# Shaping a minibinder against arylmalonate decarboxylase

How does a small helical protein cover an oily patch that is ringed by charges? This site on arylmalonate decarboxylase from Oscillospiraceae places aromatic and aliphatic side chains among acidic and basic ones. Burying nonpolar surface is generally favorable, but taking water away from a charge is costly unless a partner replaces it.

Target sequence: MMGQPLSVGLICPGGGVKNPENEMGKYKPDDVTILAERIPLAKIDVEVLSRFADEADGAAVRLAERGAQVIALNCTSGSFIRGAGYDREIIERLERSCGLPVTTTTTAVTEALTTLGIRKMAMVTPYPDAVNEIEIRFMRDSGYDVLSCKGLGIVQMNLVAQVPFDRIYSTVRDAFTPACEGIFVSCAGFRVIDYIRGLESDFGRPVVTSNQATLWKLMRMMGRTEDLKAGSLFTK

Starting minibinder, 69 residues: MDDGKTPEEQAADNLEKKRDAFLLLSRVLADEAAEALEDGSLSPGQKAAKIRDAYDDFMYHLEHIITTP

Every structure and binding outcome here comes from computational prediction, not measurement. Each step makes replacements in the template, the best design so far, and is compared with it. Target residues are always labelled as such, and all others belong to the binder.

## Step 1: E16K and K17Y

With E16K and K17Y in the first helix, the modelled interaction gets weaker. Glu16 forms a salt bridge with target Arg173, whereas Lys16 finds no lasting partner. Tyr17 rests against target Ser170 and Arg173 as Lys17 does, but gives up the bridge to target Asp174. The lost charge pairs probably outweigh new links from Asp57 to target Arg191 and from Tyr60 to the backbone of target Gln162. The start remains the template.

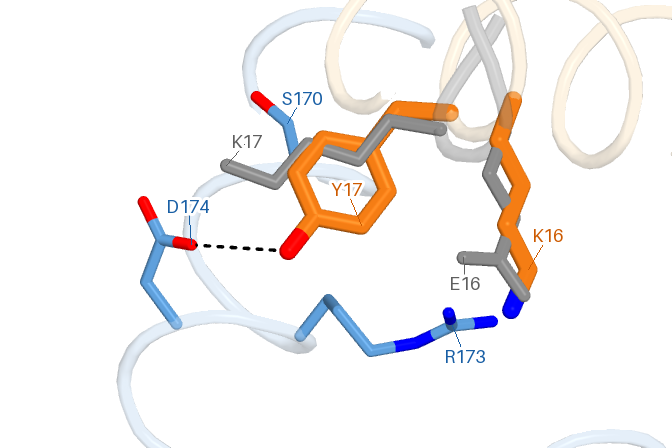
E16K and K17Y beside target Ser170, Arg173 and Asp174, with old side chains gray, new ones orange and target residues blue. The close-ups each come from a single predicted structure, whose polar contacts are dashed; the discussion ignores those that don't recur across predictions.

## Step 2: R27L and I65S

R27L and I65S make the modelled interaction much weaker. In the template, Arg27 pairs with target Asp202, and Ile65 in the second helix leans on target Asp166. The variant cannot be placed reliably, so the cause is uncertain, although leucine lacks arginine's charge and serine offers less packing surface than isoleucine. Neither is kept.

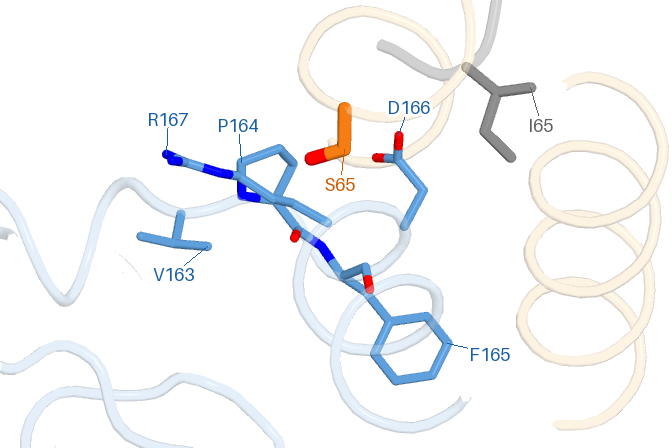
I65S laid onto the template's pose, near target Pro164, Phe165 and Asp166.

## Step 3: Y60W and H61N

With Y60W and H61N in the second helix, the modelled interaction gets stronger. Tyr60 only grazes target Gln162 and Arg191, while the larger Trp60 lies against target Gln162 and Pro164. Asn61 retains histidine's hydrogen bond to target Tyr195 and trades packing against target Phe165 for a hydrogen bond to its backbone.

A broader ring and a compact amide may both suit this edge of the patch, though their contributions cannot be separated. Both enter the template.

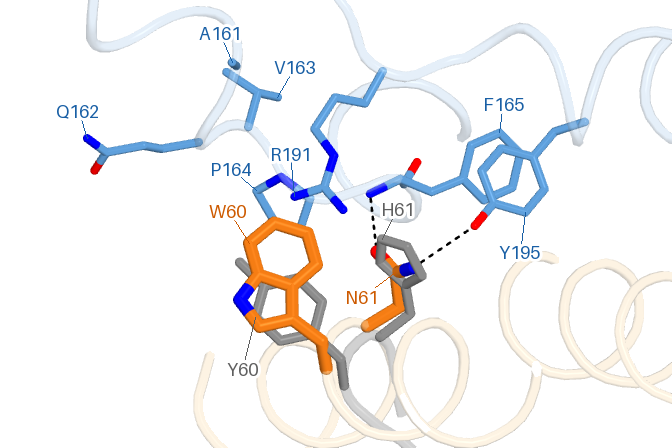
Y60W and H61N with target Gln162, Pro164, Phe165, Arg191 and Tyr195.

## Step 4: D13E, E16V and H64E

Combining D13E, E16V and H64E leaves the modelled interaction far weaker. The template's Asp13 and Glu16 both pair with target Arg173, and His64 sits against target Pro164. No dependable arrangement emerges for the variant. Valine cannot form a salt bridge, and Glu64 might be repelled by nearby target Asp166. The template stands.

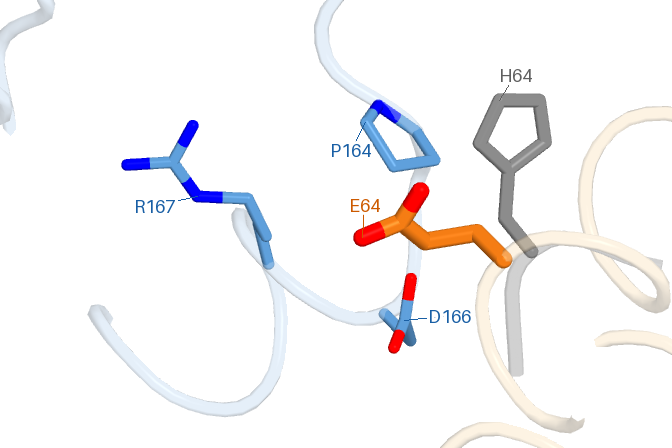
H64E near target Pro164, Asp166 and Arg167.

## Step 5: L24K and L25A

After L24K and L25A, the modelled interaction is much weaker. Leu24 nestles among target Phe165, Tyr169, Tyr195, Gly198 and Leu199, with Leu25 alongside on target Phe165 and Tyr195. The variant's position is unresolved, plausibly because a charge enters this oily patch while the neighboring side chain shrinks. Both leucines stay.

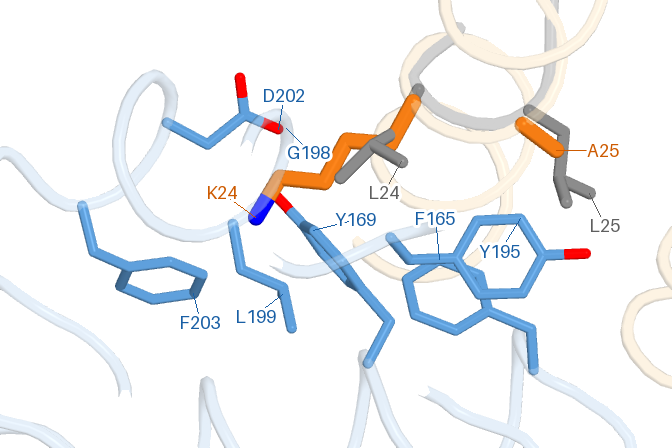
L24K and L25A superimposed on the template's pose, with target Phe165, Tyr169, Tyr195 and Leu199.

## Step 6: L24M and I65H

The pair L24M and I65H greatly weakens the modelled interaction. It alters both the leucine in the aromatic patch and the isoleucine touching target Asp166, and yields no trustworthy complex. Methionine is nonpolar but more flexible than leucine, so shape may matter at position 24. His65 could equally be responsible, and both are dropped.

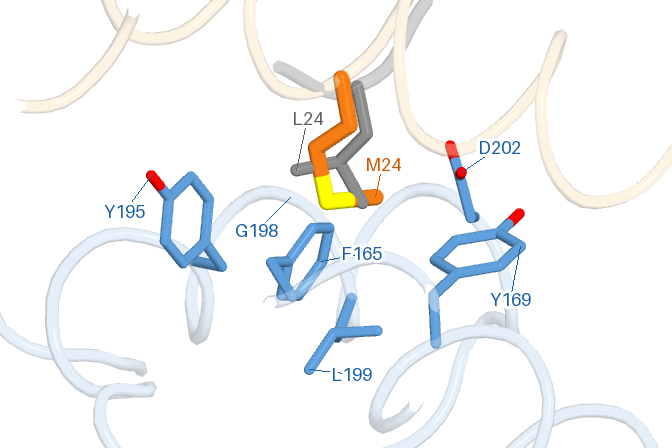
L24M among target Phe165, Tyr169, Tyr195 and Leu199.

## Step 7: E16D and L24N

E16D with L24N gives a much weaker modelled interaction. The variant has no well-defined placement, leaving only the old contacts as a guide. Aspartate keeps the charge of Glu16 with less reach toward target Arg173. Asparagine is close to leucine in size, but its amide is probably costly to bury among the target's rings. The template is unchanged.

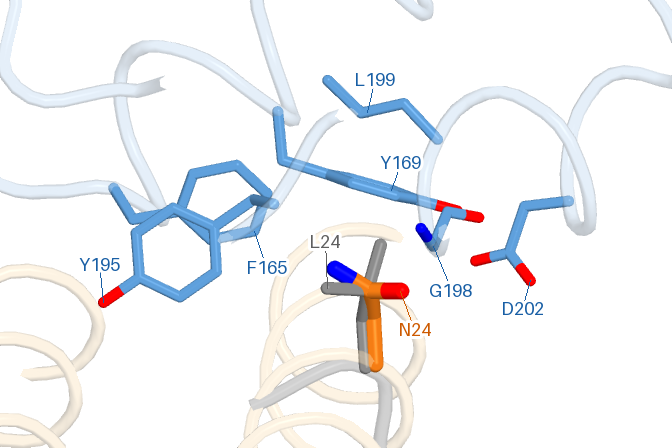
L24N overlaid on the template's pose, facing target Phe165, Tyr169 and Tyr195.

## Step 8: E16D, A21L and L24F

When E16D, A21L and L24F come together, the modelled interaction gets far weaker. Little Ala21 fits against target Asp166 and Tyr169, one helical turn from Leu24. Enlarging both could hold the helix away from the surface, while Asp16 may strain to reach target Arg173. The predicted complex is too uncertain to confirm this, and none is retained.

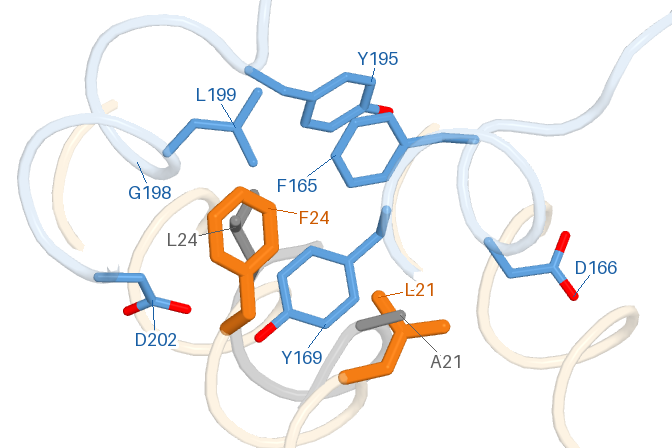
A21L and L24F beside target Phe165, Asp166, Tyr169 and Tyr195.

## Step 9: A21I, E32D and E35L

A21I, E32D and E35L weaken the modelled interaction by a wide margin. Ile21 keeps alanine's contacts and adds target Phe165, and Asp32 still pairs with target Lys26 while lying near target Asp194. Leu35, however, loses the salt bridge to target Arg197.

Elsewhere, target Arg173 loses its bridge to Asp20 and its packing with Glu16. Extra nonpolar contact apparently fails to repay these losses, so the template stays.

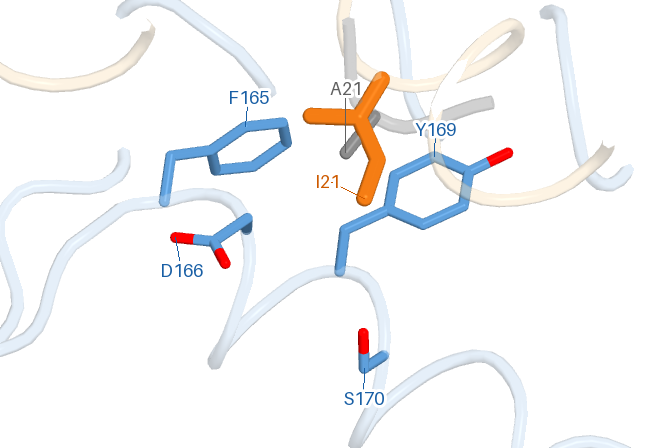
A21I next to target Phe165, Asp166, Tyr169 and Ser170.

## Step 10: L24H and V28I

Introducing L24H and V28I makes the modelled interaction much weaker. In the template, Val28 joins Leu24 against target Tyr195, but the variant settles into no convincing orientation. A polar imidazole in the oily patch is a likely cause, although extra bulk at position 28 may contribute. Both are set aside.

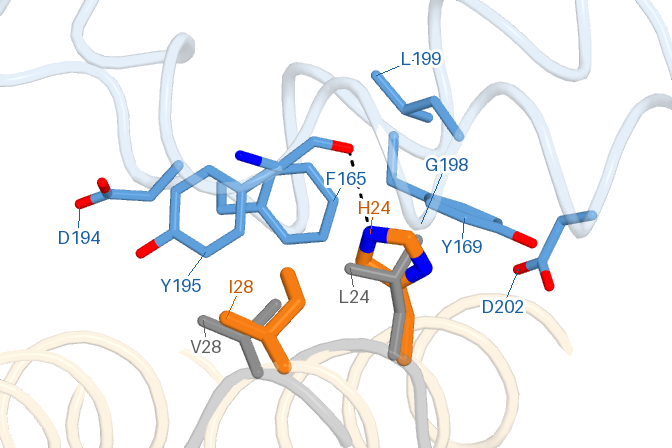
L24H and V28I with target Phe165, Tyr169, Asp194 and Tyr195.

## Step 11: A34E and H64Q

With A34E and H64Q, the modelled interaction becomes far weaker. Position 34 has no persistent target contact before or after, and Gln64 touches target Pro164 just as His64 does. The contacts do not explain this result, and neither replacement is adopted.

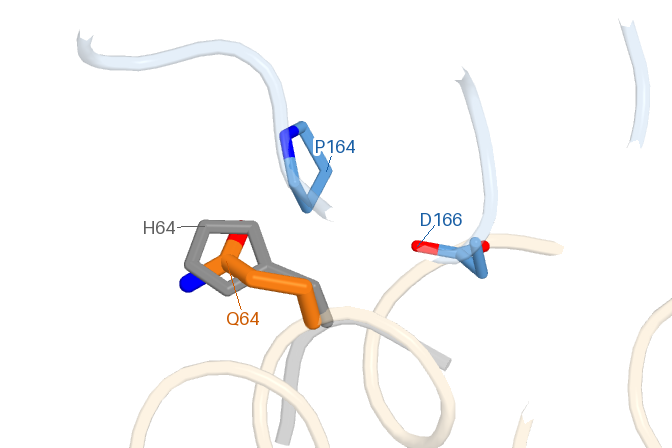
H64Q beside target Pro164 and Asp166.

## Step 12: K17N, D20P and N61R

K17N, D20P and N61R produce a much weaker modelled interaction. Arg61 loses the hydrogen bond to target Phe165 but engages target Asp194, Tyr195 and the backbone of target Arg191, whose positive charge lies close to its own. Lys18 gains a bridge to target Asp166.

Meanwhile, Asn17 forfeits the bridge to target Asp174, and Pro20 and Asp13 lack the template's bridges to target Arg173. Proline also tends to disrupt helices. These costs seem to exceed the gains, and the template holds.

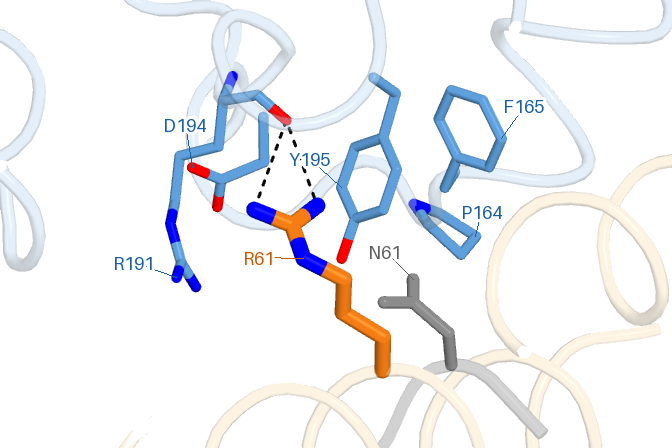
N61R among target Phe165, Arg191, Asp194 and Tyr195.

## Step 13: V28T, E32L and D53E

V28T, E32L and D53E produce a stronger modelled interaction. Thr28 keeps valine's contact with target Tyr195 and also meets target Asp194. Glu32 pairs with target Lys26 but sits near the negative target Asp194, whereas neutral Leu32 simply rests against that aspartate.

The second helix now attends to target Lys26: Glu53 reaches it where Asp53 had no stable contact, and Asp57 forms a salt bridge with it. The set plausibly relieves repulsion while keeping the lysine paired. All three join the template.

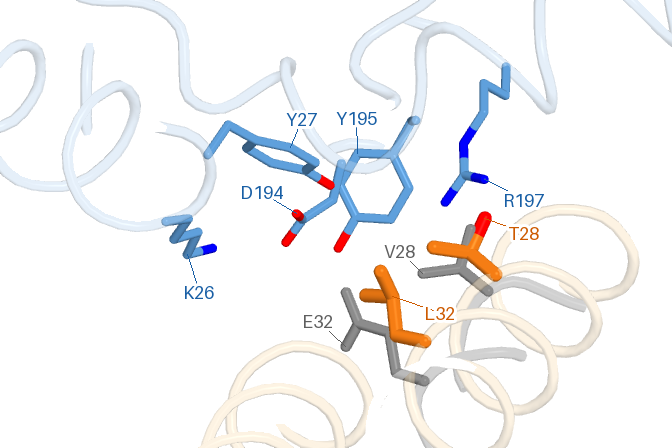
V28T and E32L near target Lys26, Asp194 and Tyr195.

## Step 14: L32N, E35W and W60D

Following L32N, E35W and W60D, the modelled interaction is far weaker. Asn32 only brushes target Tyr27 and Asp194. Trp35 lies along target Arg197 and Lys229 but cannot supply glutamate's salt bridge. Trp60 covers target Gln162, Pro164 and Arg191 in this template, and Asp60 holds none of them. Lost packing and charge pairing probably combine, and the set is discarded.

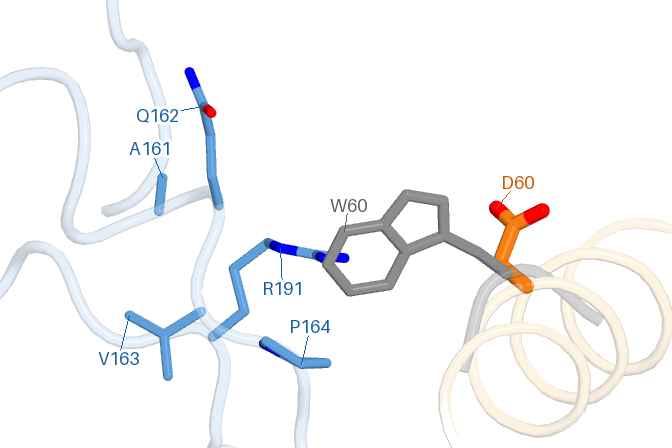
W60D near target Gln162, Pro164 and Arg191.

## Step 15: L24P, L25M and N61R

Together, L24P, L25M and N61R leave the modelled interaction much weaker. They change the leucines on the aromatic patch and the asparagine bonded to target Phe165 and Tyr195, and no credible binding geometry results. Proline is the main suspect, since it would both reduce packing and distort the first helix. Nothing carries forward.

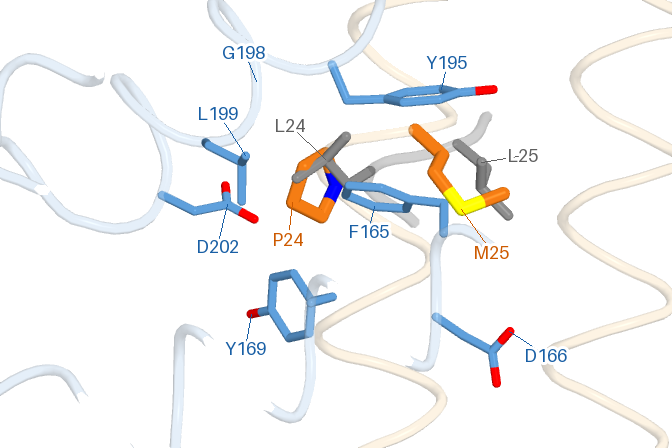
L24P and L25M mapped onto the template's pose, by target Phe165, Tyr169 and Tyr195.

## Step 16: T28V and H64E

On making T28V and H64E, the modelled interaction gets much weaker. Val28 still touches target Asp194 and Tyr195, and Glu64 still touches target Pro164, so packing explains little. Charge may matter, as Glu64 adds an acid near target Asp166 and Asp13 now approaches target Asp174. Loss of threonine's hydroxyl could also contribute. Thr28 and His64 remain.

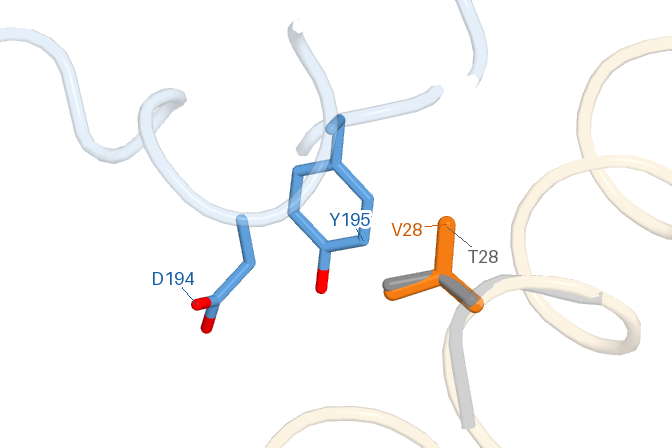
T28V against target Asp194 and Tyr195.

## Step 17: T28I, N61E and I65R

T28I, N61E and I65R make the modelled interaction weaker. Ile28 preserves threonine's contacts, and Arg65 adds a salt bridge to the existing contact with target Asp166. Glu61 lies against target Pro164 and Phe165 and keeps the backbone hydrogen bond, but loses the one to target Tyr195. That loss, the cost of partly burying a carboxylate, and Asp13 nearing target Asp174 may outweigh the new bridge. The template is kept.

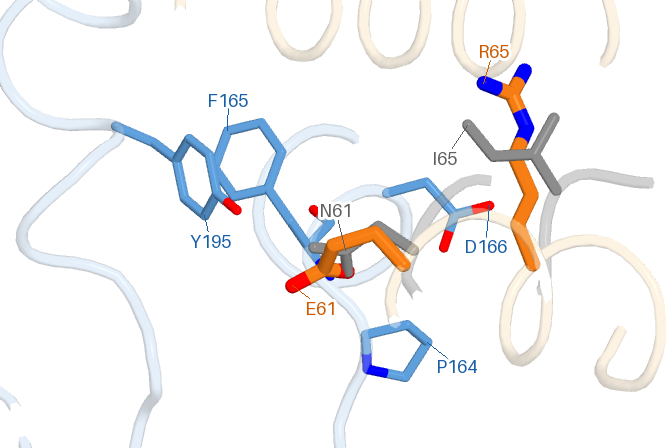
N61E and I65R with target Pro164, Phe165, Asp166 and Tyr195.

## The resulting design

The best design comes from step 13 and carries V28T, E32L, D53E, Y60W and H61N. Its modelled interaction is much stronger than that of the start, and its interface is predicted with confidence.

Final sequence: MDDGKTPEEQAADNLEKKRDAFLLLSRTLADLAAEALEDGSLSPGQKAAKIREAYDDFMWNLEHIITTP

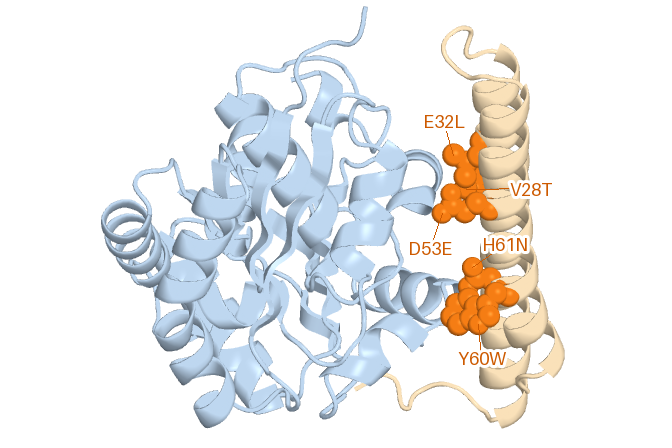
The whole final complex, with the target pale blue, the binder pale orange and side chains that differ from the start as orange spheres.

## What this target wants from a binder

The predictions favor a nonpolar center, with Leu24 and Leu25 on the patch around target Phe165 and Tyr195 and a small Ala21 beside them. Every variant that replaces Leu24 loses a reliable placement. Because replacements always come in groups, however, preferences at single positions remain inferences.

Around that center, the models favor complementary charges: acids at 13, 16 and 20 for target Arg173, Lys17 for target Asp174, Arg27 for target Asp202, and Glu35 for target Arg197. Near target Asp194 they prefer neutral Thr28 and Leu32, with Glu53 and Asp57 serving target Lys26. Further along the second helix, they favor a broad aromatic ring at 60, a small hydrogen-bonding amide at 61, and retention of His64 and Ile65.

The predictions argue against polar groups or added bulk in the center, proline within the first helix, an acid at 64, and giving up salt bridges at the rim merely to gain packing.